The starting design was a 123-residue nanobody (VHH) modelled against ferrous iron transport protein A from Gammaproteobacteria, with its CDR2 lying along a strand of the target and reaching over the neighbouring helices. All structures and binding effects described here, however plausible, were computed and not measured.

Target sequence: MNPTLWSLKAGDRCEILGYDDALAEKYRIRLMEFGFHVGECVTCLQSPAFGAPKVYQVSNTIYSLDDEVATHVLVRTGSLRE

Starting nanobody sequence: DVQLVESGGGLVQPGGSLRLSCAASGFTFSTYYMGWFRQAPGKEREFIGAIDPDGLISFYAVSEWGRFTISRDNSKNTLYLQMNSLRPEDTAVYYCAAGTRGLDITSFTNAYWGQGTLVTVSS

Here is the predicted structure of the unmutated complex.
Amino acid sequence: MNPTLWSLKAGDRCEILGYDDALAEKYRIRLMEFGFHVGECVTCLQSPAFGAPKVYQVSNTIYSLDDEVATHVLVRTGSLRE
Amino acid sequence: DVQLVESGGGLVQPGGSLRLSCAASGFTFSTYYMGWFRQAPGKEREFIGAIDPDGLISFYAVSEWGRFTISRDNSKNTLYLQMNSLRPEDTAVYYCAAGTRGLDITSFTNAYWGQGTLVTVSS
């Protein structure tokens, strides 16, 4: 079972693997337009409590994603560049 | 009859905060990306950030992250920009824009623009 963007804590890095089938197509399209492609490296910058949106950096852009979106983005965590 | 009307600008001291509003009418607000731009005297228009139609995805230029927060209230047809820790270099006319995503993440196609609200940061 793959972790998701939503499972990241501040400072975590990950690689995007894809999207699950529960994600509404409009959000998948929006994320891909913003550069959330398979293989992109993402850094979690903030992981606030109480389900507040989490903040991620992809390349030179900062994104704030709600859990309705971030829970459906599948990632590979850990030894990206160890 | 599309209108975007920015408000909340004014004079503020360095380190202060302002909240800008953009009231929208004449189109279906909830189906548009909304964004904030600014233009300082003698400079080109600069992208600040944007928010998707549902308010679930927002994105910012890296230089503006941490100080500025974009939000929207689709029930009130209003876009907001919260600006904290203001500096003299933030002095500019701030513009609201509504559009669909263009070829570049930092620009909108078929965009509507407000007339702007002046923010002056000076001691």

Numbering runs sequentially along each chain and follows no antibody scheme. The binder's Leu56, Ser58 and Tyr60 made backbone hydrogen bonds with the target's Asp66, Ser64 and Ile62, respectively. At one end of this pairing, binder Asp52 and Asp54 met a basic patch formed by target Lys26 and Arg30. At the other, framework residues Val62 and Trp65 rested against target Ile62 and its surroundings. Binder Ile57, Phe59, Arg101 and Ile105 gathered around the target's Phe34.

## Variant 1: positions 33, 56 and 58

The substitutions were tyrosine 33 to aspartate, leucine 56 to tyrosine and serine 58 to leucine. Tyr33, in CDR1, grazed target Arg30, Glu33 and Phe34. Leu56 and Ser58 belonged to the backbone pairing, and Leu56 also lay against target Tyr27, Asp66, Glu68 and Val69.

Engineered into the starting design, these changes loosened predicted binding. No reliable pose emerged, so the contacts offered no explanation.

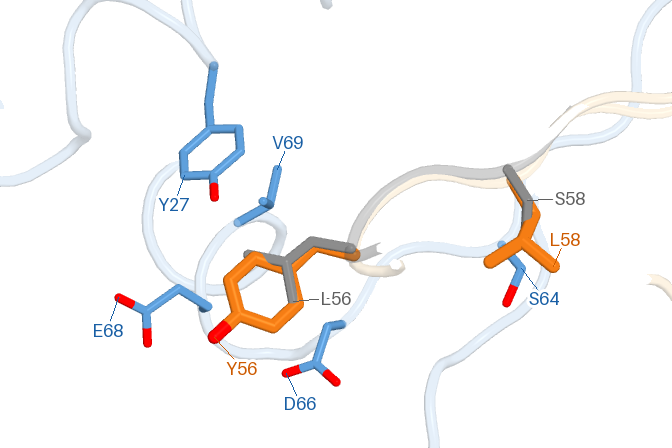
Leucine 56 to tyrosine and serine 58 to leucine, with old side chains gray, new ones orange, and target residues including Tyr27, Ser64 and Asp66 blue. Only one of the repeated predictions is pictured each time, with dashes for its possible hydrogen bonds; the text follows the consensus of the predictions, so the two can differ.

## Variant 2: positions 33, 54 and 105

This variant combined tyrosine 33 to lysine, aspartate 54 to leucine and isoleucine 105 to leucine. Tyr33 was peripheral, whereas Asp54 formed salt bridges with target Lys26 and Arg30 and a hydrogen bond to Tyr27. Ile105, in CDR3, touched target Phe34.

The set probably left the binder holding less tightly, according to the prediction. Its placement was uncertain, but removing an acid and adding a base near the basic patch may have been unfavorable.

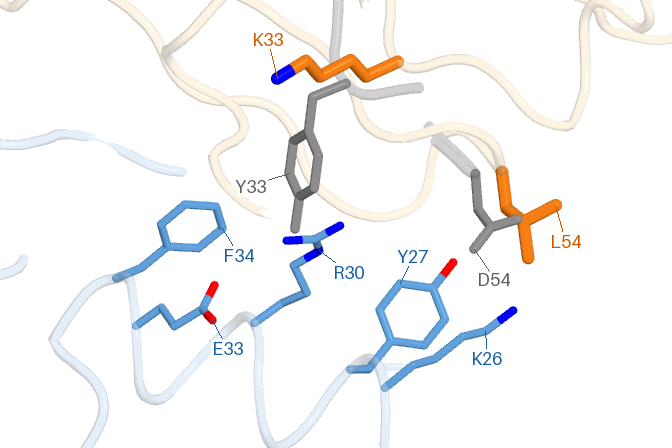
Aspartate 54 to leucine and tyrosine 33 to lysine, beside target Lys26, Tyr27 and Arg30.

## Variant 3: positions 54, 57 and 105

Next came aspartate 54 to asparagine, isoleucine 57 to methionine and isoleucine 105 to tyrosine. Asp54 had engaged the basic patch, both isoleucines had touched target Phe34, and Ile57 also reached target Leu65.

The variant's predicted grip loosened. Larger side chains might have crowded target Phe34, though there was no dependable structure to check this against.

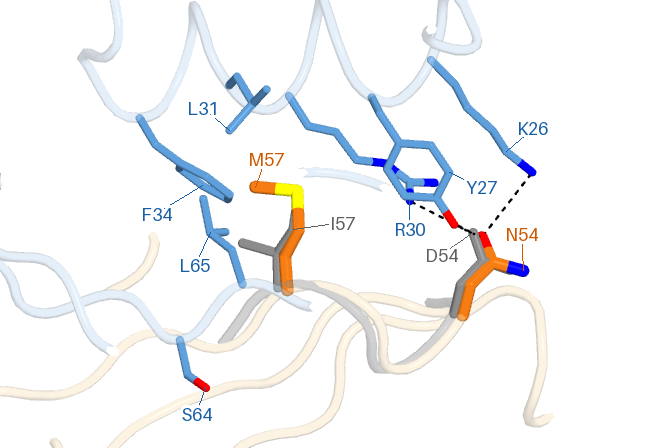
Isoleucine 57 to methionine and aspartate 54 to asparagine, near target Arg30, Phe34 and Leu65.

## Variant 4: positions 52, 56 and 105

Aspartate 52 to serine accompanied leucine 56 to asparagine and isoleucine 105 to valine. Asp52 had formed a salt bridge with target Arg30, Leu56 had rested on target Tyr27 and Val69, and Ile105 on target Phe34.

Built into the working design, the substitutions greatly weakened computed binding. The pose was unresolved; giving up a charge pair and nonpolar surface together was a plausible cause.

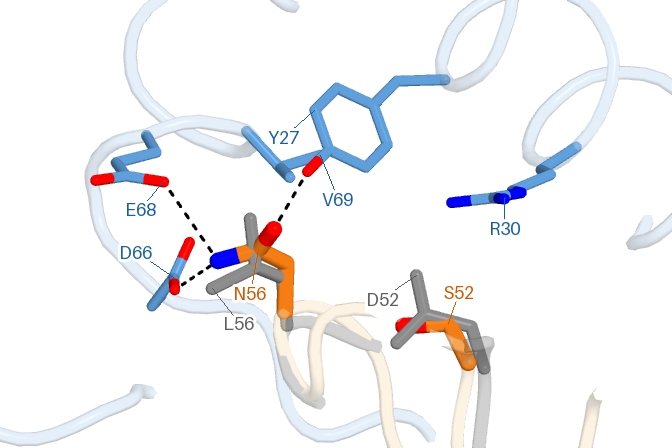
Leucine 56 to asparagine and aspartate 52 to serine, with target Tyr27, Arg30 and Val69.

## Variant 5: positions 54, 101 and 105

The changes were aspartate 54 to arginine, arginine 101 to asparagine and isoleucine 105 to leucine. Asp54 had paired with the basic patch and CDR3's Arg101 with target Glu33, while Arg101 and Ile105 both touched target Phe34.

The binder was predicted to hold about as tightly, and the changes were not kept. Arg54 found a salt bridge with target Glu68, and Leu105 stayed on target Phe34. Asn101 made no lasting contact, and binder Asp52 traded its bridge to target Arg30 for a hydrogen bond to Tyr27. Gains and losses may have cancelled.

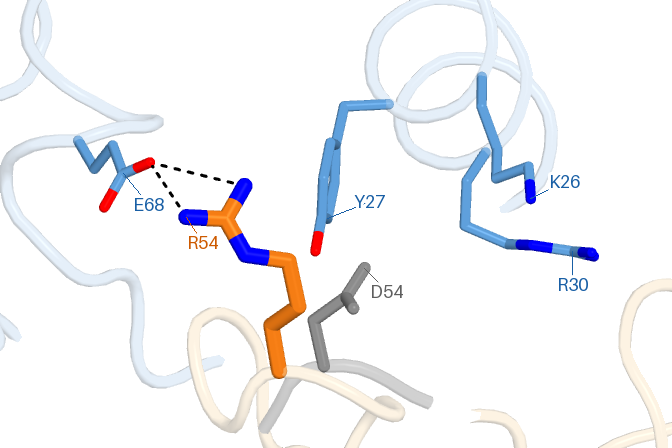
Aspartate 54 to arginine, among target Lys26, Tyr27, Arg30 and Glu68.

## Variant 6: positions 33, 53 and 57

This set comprised tyrosine 33 to glutamate, proline 53 to tyrosine and isoleucine 57 to tyrosine. Tyr33 had brushed target Arg30, Pro53 had leaned on it from CDR2, and Ile57 had met target Phe34 and Leu65.

The modelled grip loosened sharply. No trustworthy arrangement was found, possibly because the new rings were too bulky for the space beside the target helix.

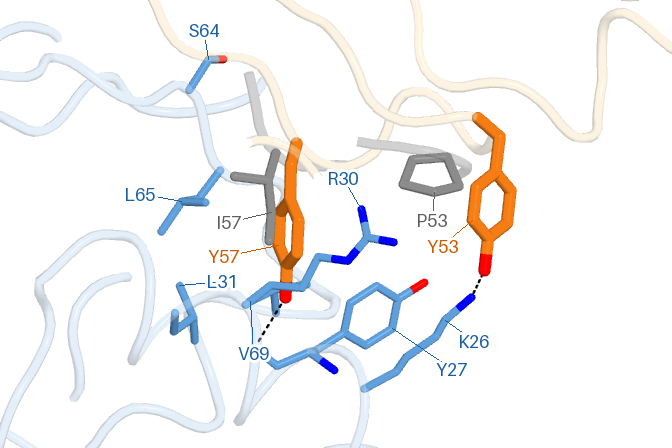
Isoleucine 57 to tyrosine and proline 53 to tyrosine, near target Arg30, Leu31 and Leu65.

## Variant 7: positions 31, 33 and 54

Threonine 31 to aspartate joined tyrosine 33 to phenylalanine and aspartate 54 to arginine. In CDR1, Thr31 had no stable contact and Tyr33 only glancing ones; Asp54 had bridged to the basic patch.

Together, the substitutions greatly tightened predicted binding, and this became the working design. Phe33 settled against target Arg30 and Phe34, Arg54 paired with target Glu68, and Asp31 stayed free. Binder Asp52 and Ile57 gained contact with target Tyr27, although Arg101 lost its hold on the target. Arg54 had also appeared in the neutral variant 5, so the gain may have depended on its partners, perhaps the better-packed Phe33.

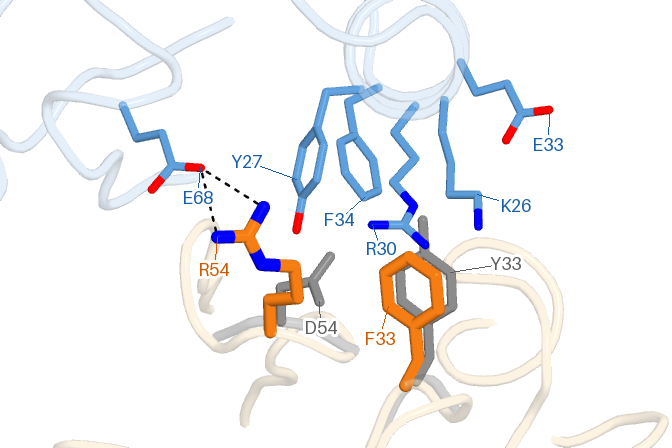
Aspartate 54 to arginine and tyrosine 33 to phenylalanine, with target Arg30, Phe34 and Glu68.

## Variant 8: positions 56, 59 and 103

The substitutions were leucine 56 to aspartate, phenylalanine 59 to valine and leucine 103 to arginine. Leu56 had covered target Tyr27, Asp66, Glu68 and Val69; Phe59 had lain against target Phe34 and Tyr63; Leu103 had skimmed target Glu33.

They left the binder with a much weaker expected hold. Asp56 kept the backbone bond but lost target Val69 and brought negative charge close to target Asp66 and Glu68. Repulsion seemed the likeliest cause, since Val59 and Arg103 retained their predecessors' partners.

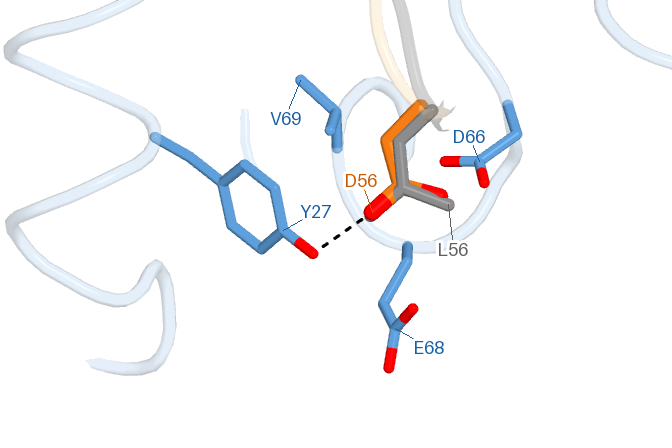
Leucine 56 to aspartate, beside target Tyr27, Asp66, Glu68 and Val69.

## Variant 9: positions 52, 106 and 108

Aspartate 52 to glutamate came with threonine 106 to lysine and phenylalanine 108 to glutamine. Asp52 had engaged target Tyr27 and Arg30, while neither CDR3 residue had a steady partner.

The predicted grip tightened, and all three substitutions were carried forward. Glu52 preserved the aspartate's interactions, Lys106 hydrogen-bonded to target Thr61, and Gln108 remained unengaged. Binder Ile57 and Phe59 reached target Val69 and Thr61, respectively, though Phe33 left target Phe34. The longer acid or the new hydrogen bond may have improved the seating.

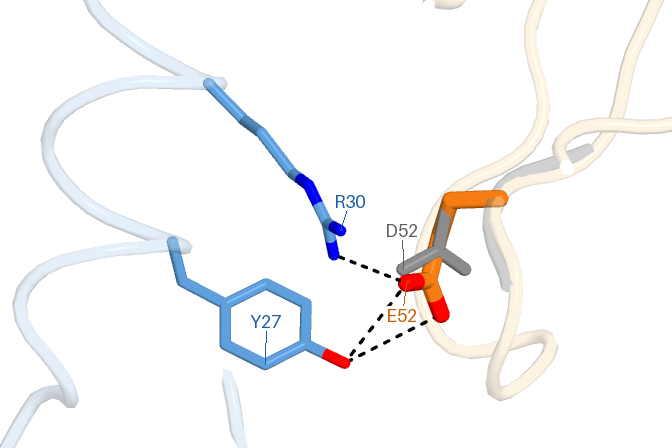
Aspartate 52 to glutamate, with target Tyr27 and Arg30.

## Variant 10: positions 53, 57 and 58

Within CDR2, the changes were proline 53 to isoleucine, isoleucine 57 to valine and serine 58 to lysine. Pro53 had touched target Arg30, Ile57 had nestled among target Tyr27, Leu31, Phe34, Leu65 and Val69, and Ser58 had paired with target Ser64.

Introduced into the working design, they loosened computed binding severely. Lys58 kept the backbone bond, but Val57 missed both aromatic rings, Ile53 scarcely met the target, and binder Glu52 lost its salt bridge. Those losses probably contributed together.

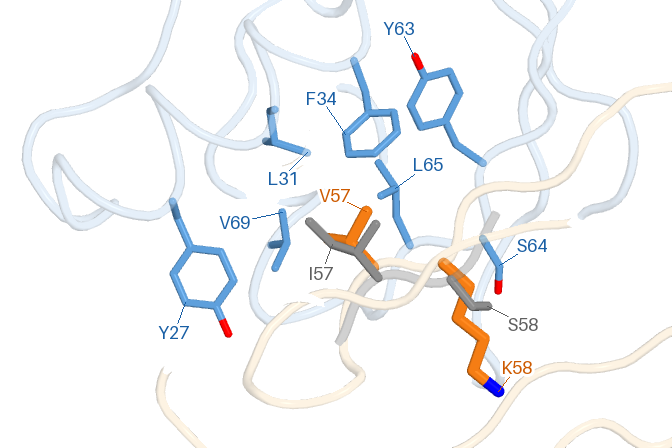
Isoleucine 57 to valine and serine 58 to lysine, near target Tyr27, Phe34, Ser64 and Leu65.

## Variant 11: position 103

Leucine 103 to valine altered a CDR3 residue that by then had no persistent target contact.

The binder was expected to hold about as tightly, and leucine stayed. Val103 only grazed target Glu33, suggesting that this position lay at the margin of the interface.

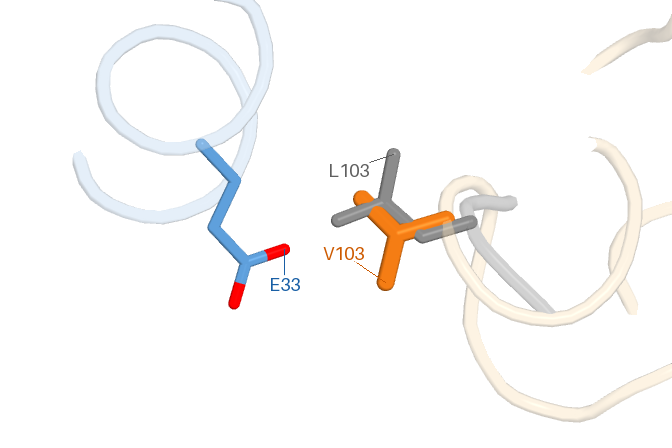
Leucine 103 to valine, near target Glu33.

## Variant 12: positions 52, 56 and 106

This variant carried glutamate 52 to isoleucine, leucine 56 to arginine and lysine 106 to glutamine. Glu52 had bonded to target Tyr27 and Arg30, Leu56 had lain by target Tyr27 and Val69, and Lys106 had reached target Thr61.

Its computed grip was far looser, and its position could not be established. Isoleucine cannot supply glutamate's polar bonds, which may explain part of the decline.

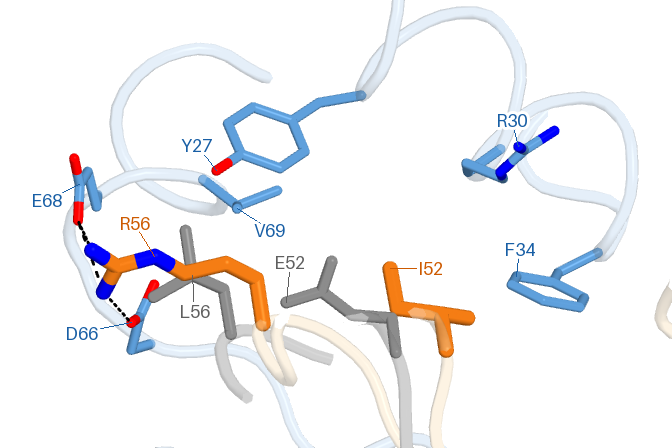
Leucine 56 to arginine and glutamate 52 to isoleucine, with target Tyr27, Arg30, Asp66 and Glu68.

## Variant 13: positions 33, 54 and 101

Phenylalanine 33 to tyrosine was combined with arginine 54 to lysine and arginine 101 to aspartate. Phe33 had rested on target Arg30, Arg54 had paired with target Glu68, and Arg101 had regained its bridge to target Glu33.

In the working design, these substitutions loosened predicted binding. Tyr33 hydrogen-bonded to target Arg30, but both salt bridges disappeared. Lysine kept the positive charge at 54, so arginine's reach and broad hydrogen-bonding tip may have mattered.

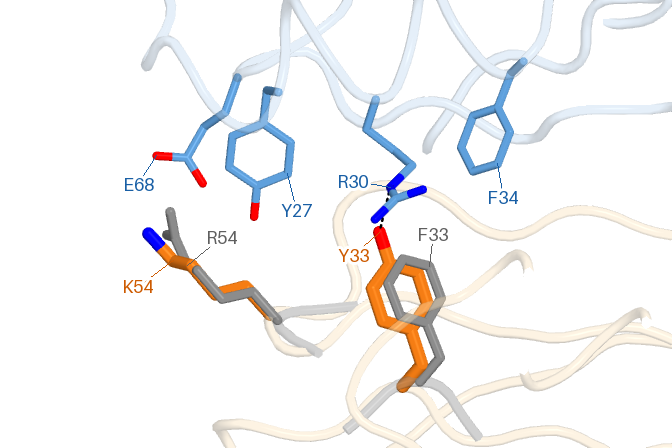
Phenylalanine 33 to tyrosine and arginine 54 to lysine, beside target Tyr27, Arg30 and Glu68.

## Variant 14: positions 101, 104 and 109

CDR3 received arginine 101 to asparagine, aspartate 104 to arginine and threonine 109 to isoleucine. Only Arg101 had a steady partner, target Glu33.

The modelled binder held about as tightly, and the working design was unchanged. Asn101 merely brushed target Glu33 and the others stayed unengaged, implying that this salt bridge contributed little.

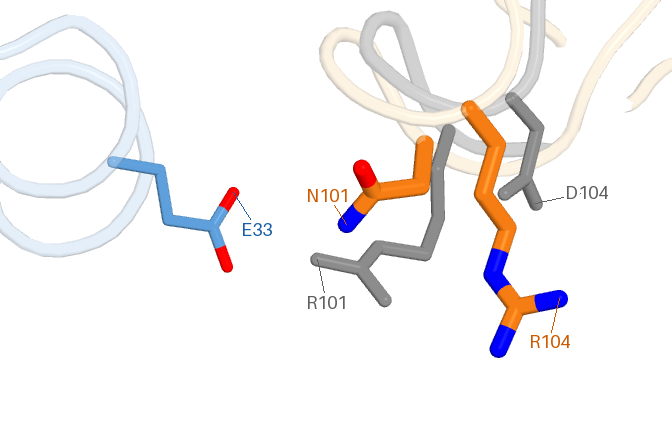
Arginine 101 to asparagine and aspartate 104 to arginine, with target Glu33.

## Variant 15: positions 52, 56 and 57

The substitutions were glutamate 52 to histidine, leucine 56 to methionine and isoleucine 57 to serine. All the old residues had touched target Tyr27, with Glu52 also bridging to target Arg30 and Ile57 reaching target Phe34 and Leu65.

The predicted grip slackened greatly, and no credible pose resulted. A small polar serine probably could not fill the hydrophobic site, though its effect was not isolated.

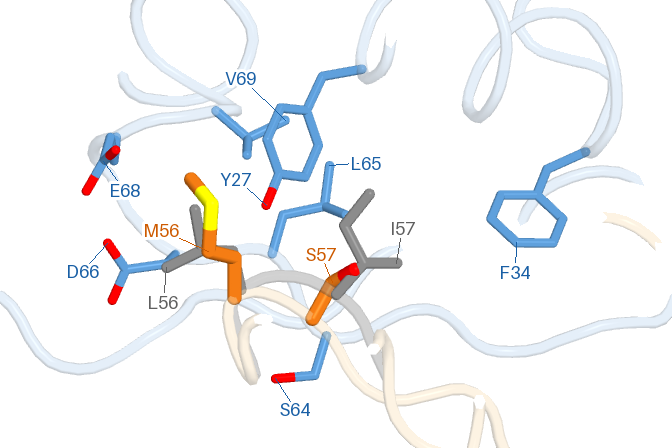
Isoleucine 57 to serine and leucine 56 to methionine, overlaid on the working design's pose near target Tyr27, Phe34 and Leu65.

## Variant 16: positions 56, 57 and 58

Leucine 56 to aspartate, isoleucine 57 to histidine and serine 58 to leucine changed the stretch that had run along target Ser64, Leu65 and Asp66.

Engineered into the working design, they weakened modelled binding substantially. The geometry was uncertain, but the repulsion suspected in variant 8 may have recurred, compounded by a polar ring at 57.

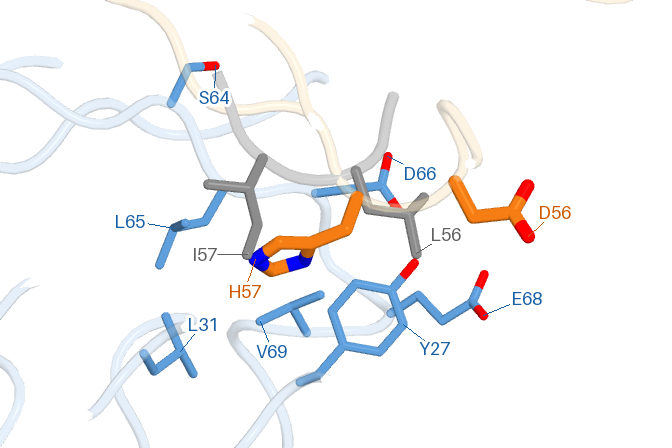
Isoleucine 57 to histidine and leucine 56 to aspartate, superimposed on the working design's pose by target Leu65, Asp66 and Glu68.

## Variant 17: position 53

Proline 53 to aspartate was made alone. The proline had leaned against target Arg30.

The substitution left the binder with a tighter predicted hold and entered the working design. Asp53 formed salt bridges with target Lys26 and Arg30. It apparently took over the original role of binder Asp54, while Arg54 continued to serve target Glu68.

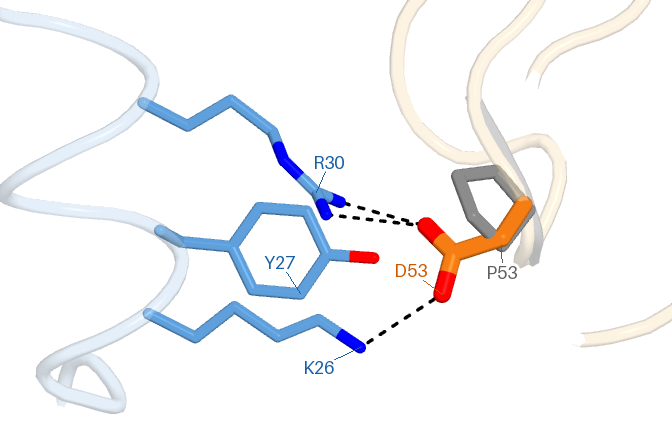
Proline 53 to aspartate, beside target Lys26, Tyr27 and Arg30.

## Variant 18: position 53 again

Aspartate 53 to serine replaced the residue paired with target Lys26 and Arg30.

The computed grip loosened, so aspartate was retained. Ser53 made neither salt bridge and hardly reached target Arg30. This suggested that aspartate's advantage came from its charge more than from the removal of proline.

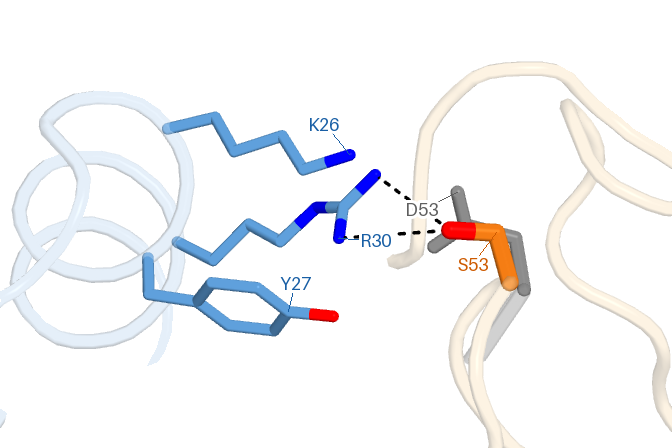
Aspartate 53 to serine, with target Lys26, Tyr27 and Arg30.

## Variant 19: positions 33, 53 and 54

Phenylalanine 33 to tyrosine, aspartate 53 to proline and arginine 54 to aspartate restored the starting residues. Phe33 had touched target Arg30, Asp53 the basic patch, and Arg54 target Tyr27 and Glu68.

Put into the working design, the reversions greatly loosened predicted binding. Asp54 reclaimed the basic patch, Tyr33 met target Phe34 and Pro53 met target Arg30. However, the bridge to target Glu68 vanished, and binder Glu52 and Ile57 lost target Tyr27. Engaging the basic patch evidently did not make up for those losses.

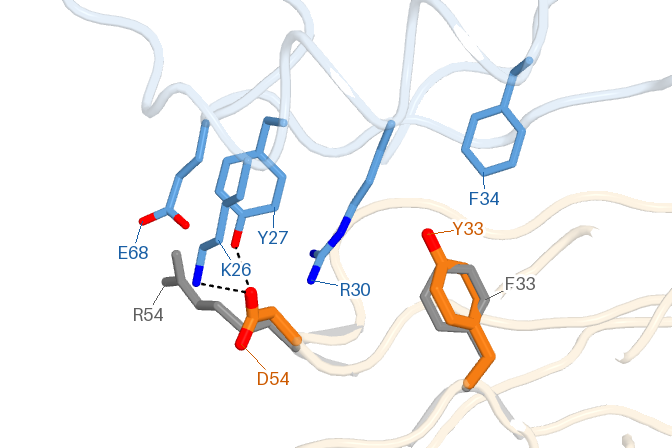
Arginine 54 to aspartate and phenylalanine 33 to tyrosine, among target Lys26, Tyr27, Arg30 and Glu68.

## The resulting design

Variant 17 was the best overall, with a confidently modelled interface and far stronger predicted binding than the start. It carried threonine 31 to aspartate, tyrosine 33 to phenylalanine, aspartate 52 to glutamate, proline 53 to aspartate, aspartate 54 to arginine, threonine 106 to lysine and phenylalanine 108 to glutamine.

Final sequence: DVQLVESGGGLVQPGGSLRLSCAASGFTFSDYFMGWFRQAPGKEREFIGAIEDRGLISFYAVSEWGRFTISRDNSKNTLYLQMNSLRPEDTAVYYCAAGTRGLDIKSQTNAYWGQGTLVTVSS

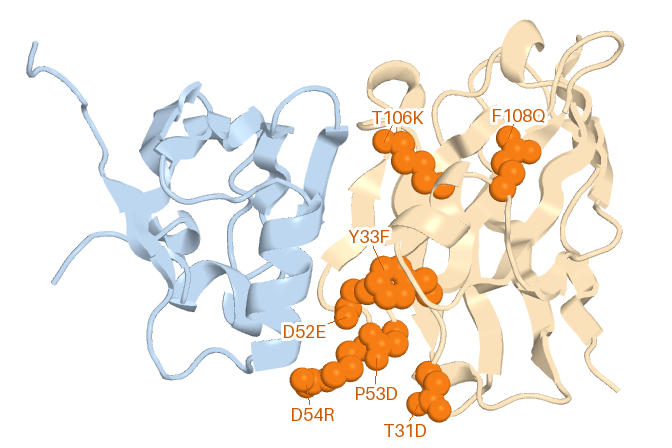
The whole final complex, with the target pale blue, the binder pale orange and side chains that differ from the start as orange spheres.

## What the target wants from a binder

The predictions favored an interface carried by CDR2, with charges matched to the target's helices. That meant an acid at binder position 52 for target Tyr27 and Arg30, another at 53 for target Lys26 and Arg30, and arginine at 54 for target Glu68. Phenylalanine at 33 added packing against target Arg30. Of these preferences, only aspartate at 53 was tested alone.

The favored designs also kept the backbone pairing through binder positions 56, 58 and 60, with hydrophobic Leu56 and Ile57 supported by Phe59 and the untested framework residues Val62 and Trp65. CDR3 appeared more tolerant, notably at 101 and 103.

Every variant that altered Leu56 or Ile57 was predicted to bind less well, though always alongside other changes. The predictions argued against an acid at 56 near target Asp66 and Glu68, against smaller, polar or bulkier residues at 57, and against taking away the acids facing the target's basic patch without a compensating contact.